# Reshaping a helical minibinder against CyaY

The starting design was a helical minibinder of 74 residues, directed at the bacterial iron donor protein CyaY.

Starting design: NEIKELLKKVNQDAIIKEIKRLLKAGESFEEIIEEVREILAKILGLSEKEVEENRAPLDDYIEVMYVFALAEMQ

Target: MEAESQYFARAKEAFTRIEAAFDQIDVDVVDCERTTSDVITMLFLNGVKCVVNTQRPTQQIWVASNAQAWHFAWDESASKWLDPRREGSELFDTLTRIVVTNASLELEF

This is the structural model for those sequences.
Amino acid sequence: MEAESQYFARAKEAFTRIEAAFDQIDVDVVDCERTTSDVITMLFLNGVKCVVNTQRPTQQIWVASNAQAWHFAWDESASKWLDPRREGSELFDTLTRIVVTNASLELEF
Amino acid sequence: NEIKELLKKVNQDAIIKEIKRLLKAGESFEEIIEEVREILAKILGLSEKEVEENRAPLDDYIEVMYVFALAEMQ
């Protein structure tokens, strides 16, 4: 599978996992919406917004919330989305922490 | 951190609007970070030394606004 095709498949899988984690969650607690094929937006009751979007030129997934952003790239050896700039933060661990912080929910992705 | 408190008072919609304009003009991520940092310095009344001392939290803030701008343009 070509690298670009692998990126799209992996990003689609990640977005599907994120959406699925919110299926049972009341929108009055956190409103998670797939606004486009490339963007998921989470709006928390405390007014915080978290945006997850694809970055196709760099084959990354970017996350932004509060005053911090992450650039997750697929790490082949770990089979994970990692951000070396953020001490190797992992995508789903990062989203879990954002949700715990802003909604006091421990979601599994 | 005093700069993080000052940043809470900035009009985010205005920053996002400016980033959208710069994106439509074809500016790169790095160019946009640099230009918006200067705008924030003027808004917040920061000297050049204060900007350098607060480079990381300023740039983190701009990067978040950049992602928000991209998402709104989708």

All structures and binding effects here were computed rather than measured, and they could be mistaken.

The binder's fourth helix lay across the target's β-sheet. Its Val64, Tyr66, Val67, Phe68 and Ala71 covered a largely hydrophobic surface including target Val39, Val51, Trp62 and Ala64, joined by binder Phe29 from the third helix. At one edge, binder Asp60 and Glu63 formed salt bridges with target Arg86 and Arg85, respectively.

## Round 1: Val64→Ala

Binder Val64 rested against target Ala64, Ala67 and Gln68. For Val64→Ala, predicted binding was higher, and the replacement was kept. The alanine touched only target Ala67 and Gln68, and binder Glu63 lost contact with target Ala69. A smaller side chain may have let the helix settle with less crowding.

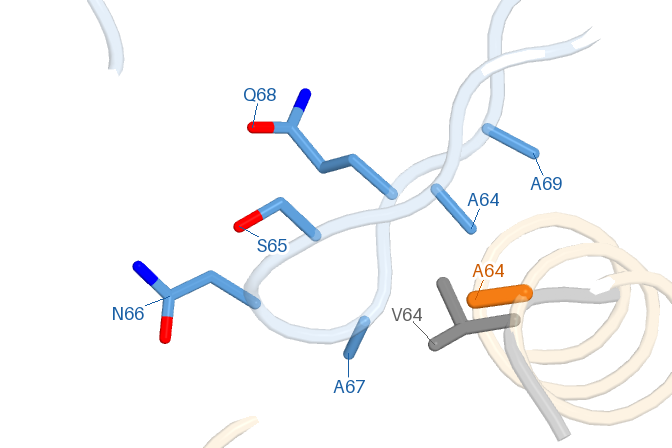
Val64→Ala, with the old side chain gray, the new one orange and target residues Ala64 through Ala69 blue. These views use one predicted model apiece and draw its polar contacts as dashes; only those that persist from model to model count as bonds in the text.

## Round 2: Phe68→Trp

Binder Phe68 lay against target Lys49, Val51 and Ala64. When Phe68→Trp was introduced into the best design so far, modelled binding declined sharply. Tryptophan reached target Cys50 but left Ala64, and binder Val67 lost target Val51. The larger ring probably disturbed the neighboring packing, and phenylalanine stayed.

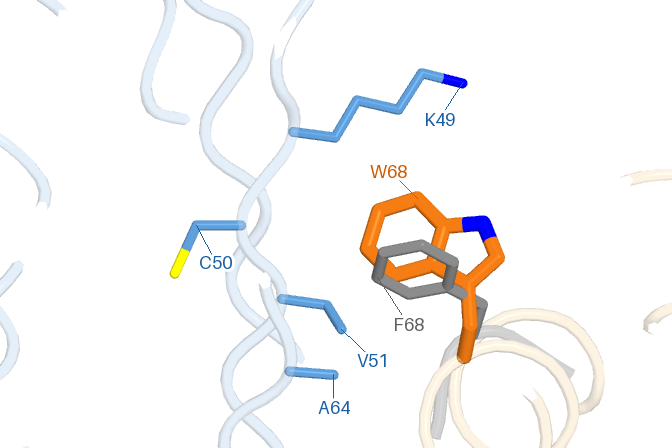
Phe68→Trp beside target Lys49, Cys50, Val51 and Ala64.

## Round 3: Phe29→Trp

Here Phe29→Trp was examined, where the binder's third helix met target Trp62. Predicted binding was greatly diminished by it, and it was discarded. The new ring still met Trp62, and binder Glu63 gained packing against target His71, so the contacts did not explain the loss.

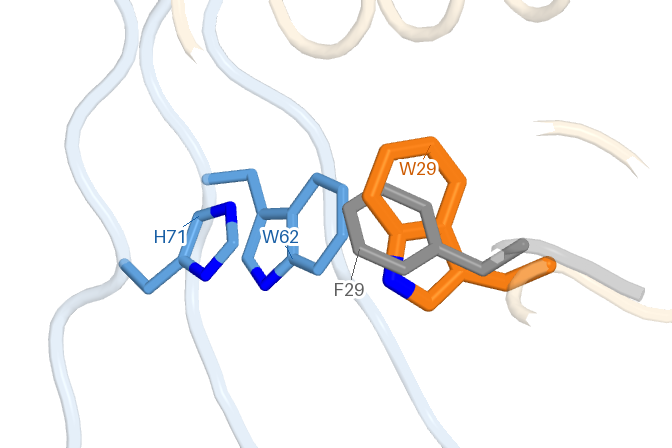
Phe29→Trp with target Trp62 and His71.

## Round 4: Gln74→Pro

The binder's terminal Gln74 touched target Val39 and, in the best design so far, hydrogen-bonded to target Asn53. Gln74→Pro was tried, and binding dropped in the model. Proline made no lasting contact, although binder Ala71 gained target Val51. Losing glutamine's reach and amide group was the likely cost, and glutamine remained.

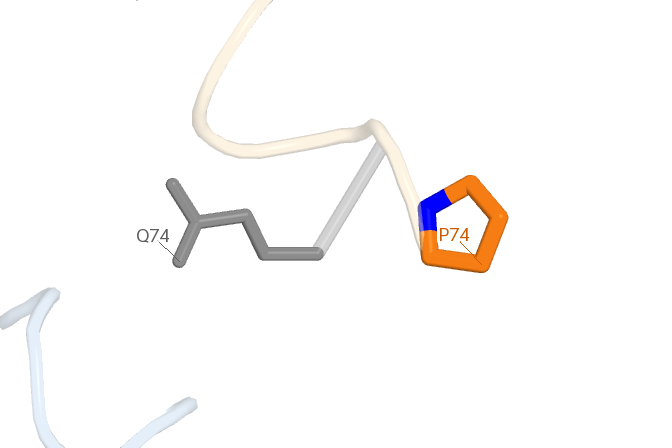
Gln74→Pro, with the old binder laid onto the new pose and no target residue near enough to draw.

## Round 5: Phe68→Met

Phe68→Met put a flexible chain in place of the ring covering target Lys49, Val51 and Ala64. Adding it to the binder was expected to make binding weaker. Methionine kept Val51 and Ala64 but lost Lys49, while binder Asp60 gained a hydrogen bond to the backbone of target Ala69. Phenylalanine, which was retained, apparently fitted better than either a slimmer or a bulkier group.

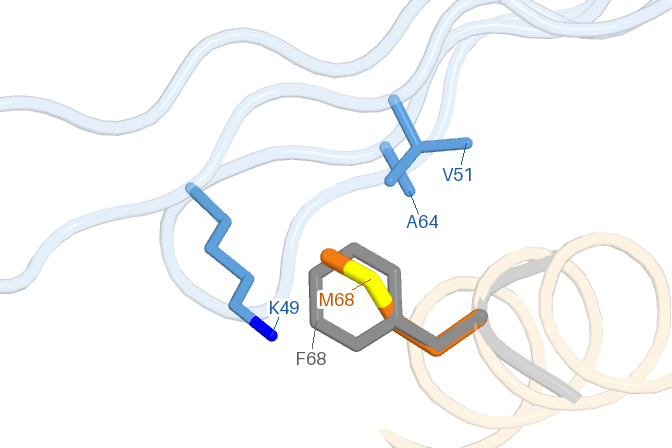
Phe68→Met near target Lys49, Val51 and Ala64.

## Round 6: Val67→Ala

Binder Val67 sat centrally, among target Val51, Trp62 and Ala64. For Val67→Ala, computed binding was much lower, so valine stayed. The binder could no longer be placed reliably on the target. A lone methyl group probably left this hydrophobic site underfilled.

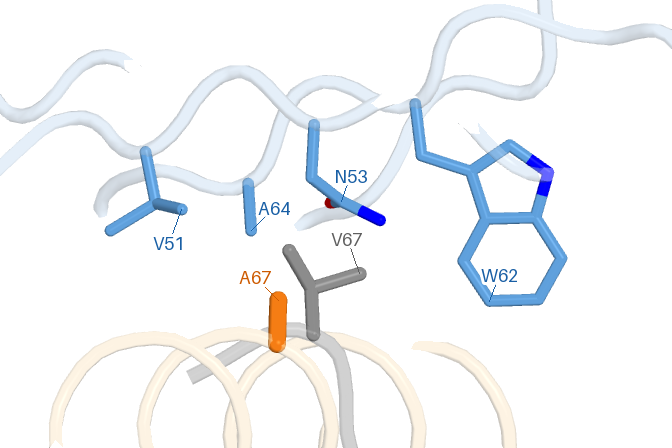
Val67→Ala with target Val51, Asn53, Trp62 and Ala64.

## Round 7: Val67→Asn/Glu72→Asp

Binder Val67 contacted target Val51, Trp62 and Ala64, while Glu72, farther along the same helix, only grazed target Lys49. When Val67→Asn/Glu72→Asp was introduced, predicted binding declined steeply, and neither replacement was kept. The asparagine hydrogen-bonded to target Asn53 but lost Val51, and the aspartate had no stable partner. Burying a polar amide may have cost more than the bond repaid, though the replacements were not tested separately.

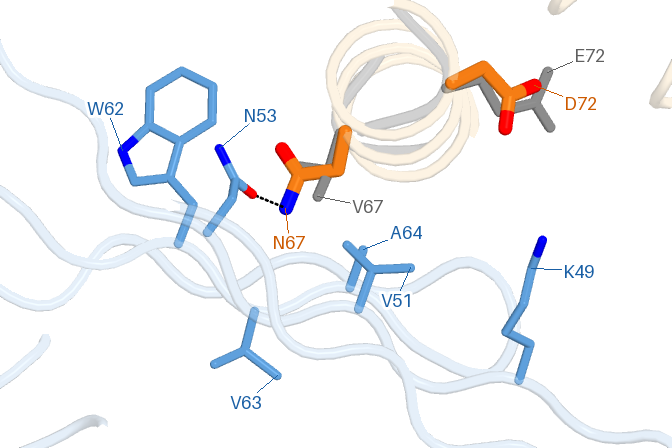
Val67→Asn/Glu72→Asp near target Lys49, Val51, Asn53, Trp62 and Ala64.

## Round 8: Val67→Ile

Here Val67→Ile was examined, again at the site between target Val51, Trp62 and Ala64. Modelled binding was enhanced by it, and it was carried forward. Isoleucine kept the same partners, and binder Glu72 gained a salt bridge to target Lys49. The extra carbon plausibly filled the site better while preserving valine's branching near the backbone.

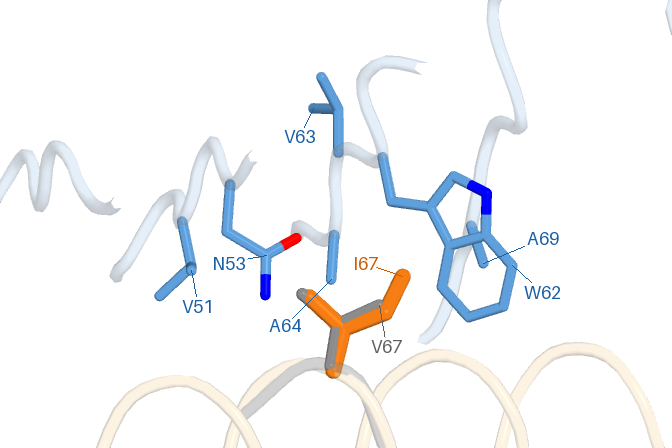
Val67→Ile among target Val51, Asn53, Trp62 and Ala64.

## Round 9: Glu63→Met

Binder Glu63 hydrogen-bonded to target His71 and paired with target Arg85. Glu63→Met was tried, and binding fell according to the model. Methionine lay against target Trp62, Ala69 and His71, but the polar bonds disappeared and binder Phe29 lost Trp62. Hydrophobic contact seemed a poor trade for a complementary charge, and glutamate stayed.

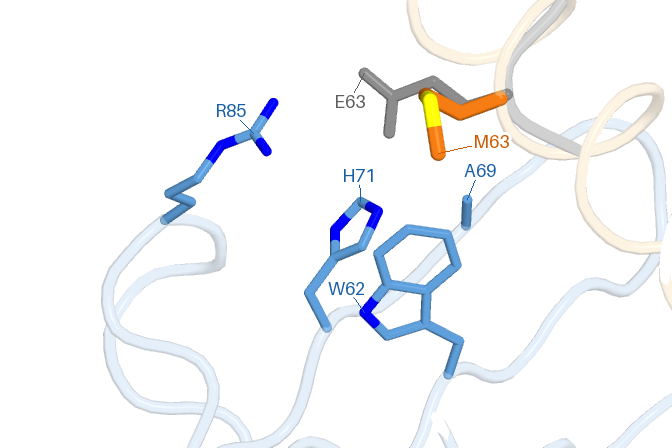
Glu63→Met with target Trp62, Ala69, His71 and Arg85.

## Round 10: Ile67→Leu/Ala71→Ile

Binder Ile67 touched target Val51, Trp62 and Ala64; one turn along, binder Ala71 touched target Val39 and Val51. Adding Ile67→Leu/Ala71→Ile was predicted to make binding much weaker, and the pair was dropped. Leucine additionally reached target Asn53 and Val63, and the new isoleucine kept alanine's partners. However, binder Glu72 lost its salt bridge and binder Gln74 lost Val39. The helix end may have been displaced, but neither replacement could be blamed alone.

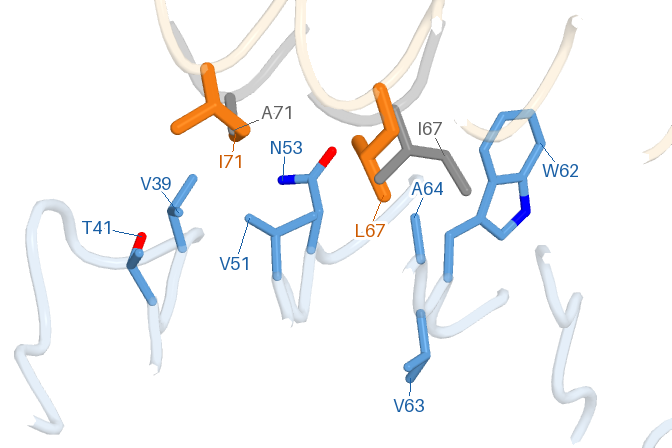
Ile67→Leu/Ala71→Ile beside target Val39, Val51, Asn53, Trp62, Val63 and Ala64.

## Round 11: Ala64→Leu

Binder Ala64 sat against target Ala67 and Gln68. For Ala64→Leu, predicted binding was far lower, and no dependable bound arrangement emerged. Together with the earlier valine, this suggested little room for bulk here. Alanine was kept.

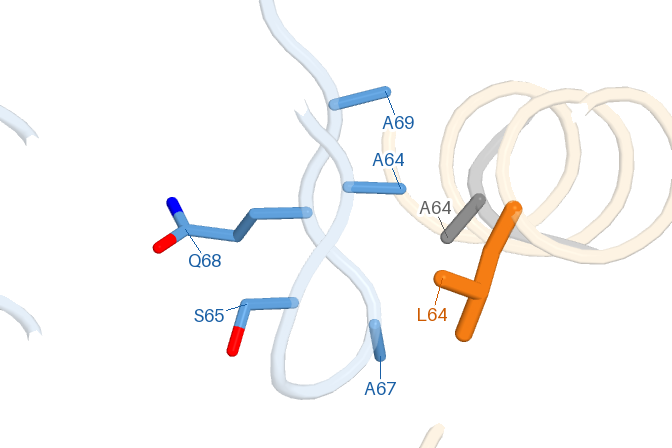
Binder Ala64→Leu near target Ala64, Ser65, Ala67, Gln68 and Ala69.

## Round 12: Phe29→Leu

Binder Phe29 still leaned on target Trp62. When Phe29→Leu was introduced, computed binding held about steady, and the replacement was not adopted. Leucine only brushed Trp62, suggesting that the aromatic contact was dispensable, even though the position had not tolerated tryptophan.

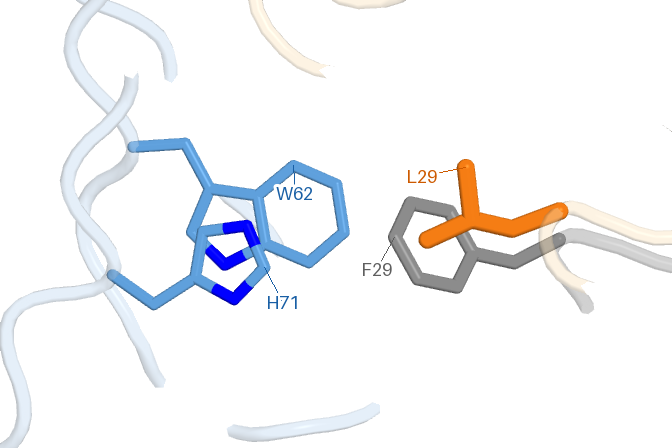
Phe29→Leu with target Trp62 and His71.

## Round 13: Gln12→Arg/Asp60→Glu

Here Gln12→Arg/Asp60→Glu was examined. Gln12, in the binder's second helix, had no regular target partner, while binder Asp60 paired with target Arg86. Predicted binding was enhanced, and both replacements were carried forward.

The arginine lay against target Asn66, hydrogen-bonding to its side chain and backbone. The glutamate kept the salt bridge, packed against target Gln68 and Arg86, and hydrogen-bonded to the backbone of target Ala69. Binder Glu63 traded its bond to target His71 for a salt bridge to Arg86, and binder Phe68 gained target Ser65. Longer side chains probably reached this polar rim more easily, although their individual contributions were unresolved.

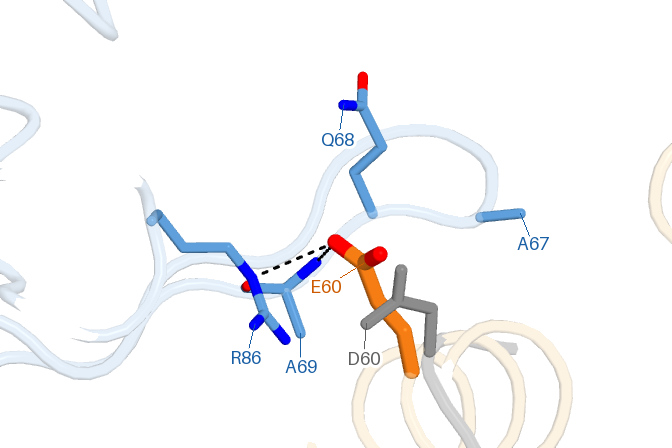
Asp60→Glu with target Ala67, Gln68, Ala69 and Arg86.

## Round 14: Lys17→Arg

Binder Lys17, in the second helix, made no consistent target contact. Lys17→Arg was tried, and binding held roughly steady in the model. Arginine preserved the charge and likewise found no partner, which probably explained the result. Lysine stayed.

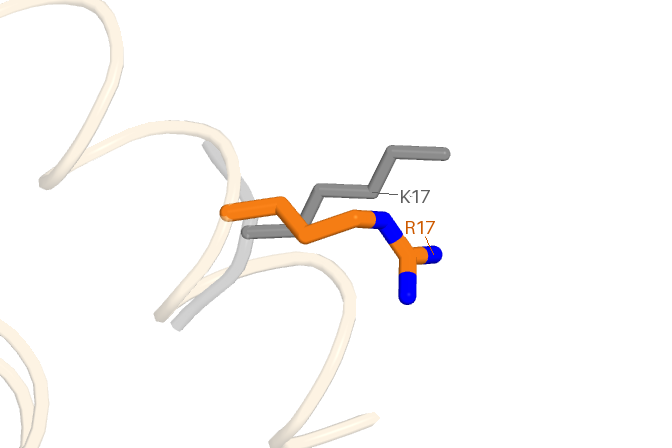
Lys17→Arg, with no target residue close enough to draw.

## Round 15: Ala64→Pro

Ala64→Pro altered the binder residue facing target Ala67 and Gln68. Adding it was expected to make binding far weaker, so it was rejected. Proline kept those contacts and added target Ala69, but binder Arg12 lost its packing and side-chain hydrogen bond with target Asn66, and binder Glu60 lost Gln68. Lacking a backbone amide hydrogen, proline may have distorted the helix.

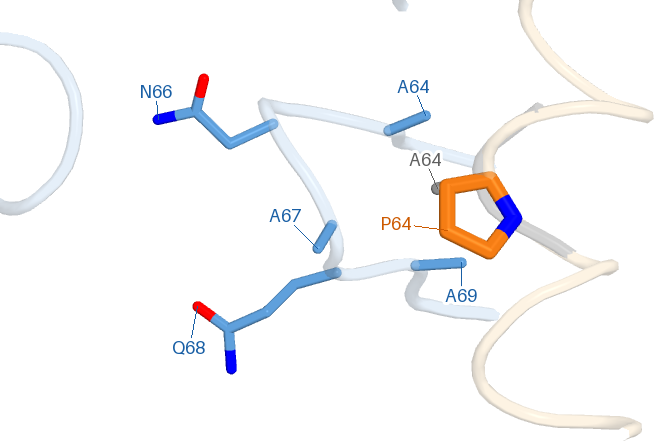
Binder Ala64→Pro beside target Asn66, Ala67, Gln68 and Ala69.

## Round 16: Glu27→Tyr

Glu27 lay in a binder loop without persistent target contact. For Glu27→Tyr, predicted binding was about steady, presumably because tyrosine did not engage the target either. Glutamate was retained.

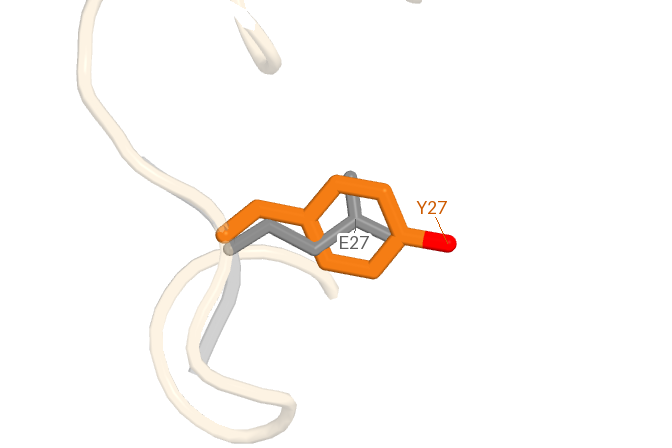
Glu27→Tyr, with no target residue within drawing range.

## Round 17: Ile3→Met

Ile3, in the binder's first helix, had no stable contact with CyaY. When Ile3→Met was introduced, modelled binding was essentially unchanged. Methionine also stayed off the interface, the likely reason, and was not kept.

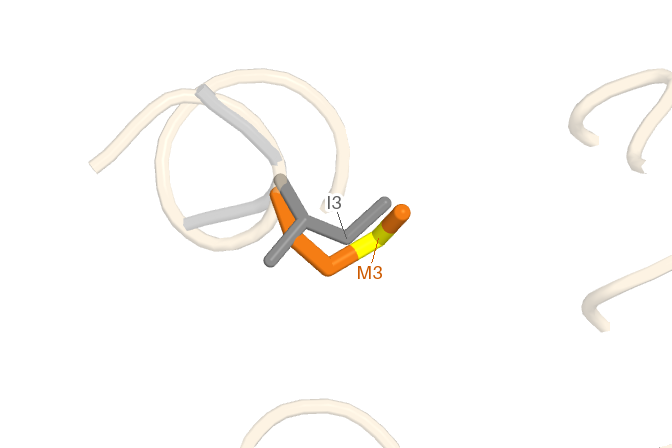
Ile3→Met, with no target residue near enough to show.

## The resulting design

The best design overall came from round 13 and carried Gln12→Arg/Asp60→Glu/Val64→Ala/Val67→Ile. Its predicted binding was far better than the starting design's, and its interface was modelled with confidence.

Final design: NEIKELLKKVNRDAIIKEIKRLLKAGESFEEIIEEVREILAKILGLSEKEVEENRAPLDEYIEAMYIFALAEMQ

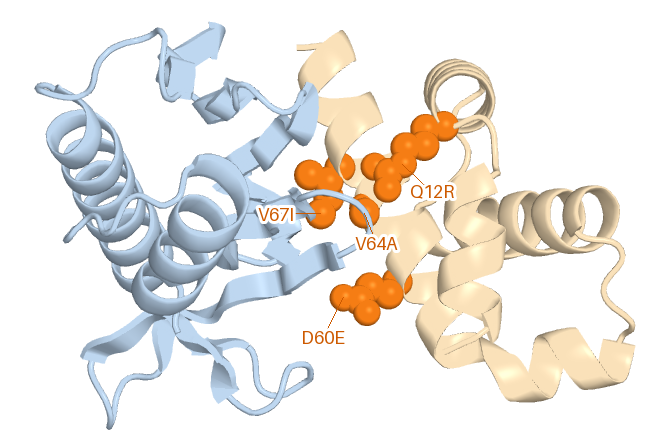
The whole final complex, with the target pale blue, the binder pale orange and side chains that differ from the start as orange spheres.

## What CyaY wants from a binder

The predictions favored a helix whose hydrophobic side chains closely matched the target's sheet. At its center were binder Ile67, against target Val51, Trp62 and Ala64, and binder Phe68, reaching toward target Lys49. Binder position 64 did best with a small alanine against target Ala67 and Gln68. Binder Tyr61, Tyr66 and Ala71 added packing but were never varied alone.

At the rim, the predictions favored long polar side chains: binder Glu63 toward target Arg85 and Arg86, the jointly introduced Glu60 and Arg12 toward target Arg86 and Asn66, and binder Gln74 beside target Val39. Binder position 29 accepted phenylalanine or leucine.

The predictions argued against bulk or proline at binder position 64, alanine at 67, tryptophan at 29 or 68, methionine at 63 or 68, and proline at 74. Asparagine and leucine at 67 and isoleucine at 71 also fared badly, but were tested only within pairs. Replacements that stayed off the interface changed little, and extra contacts did not by themselves ensure better predicted binding.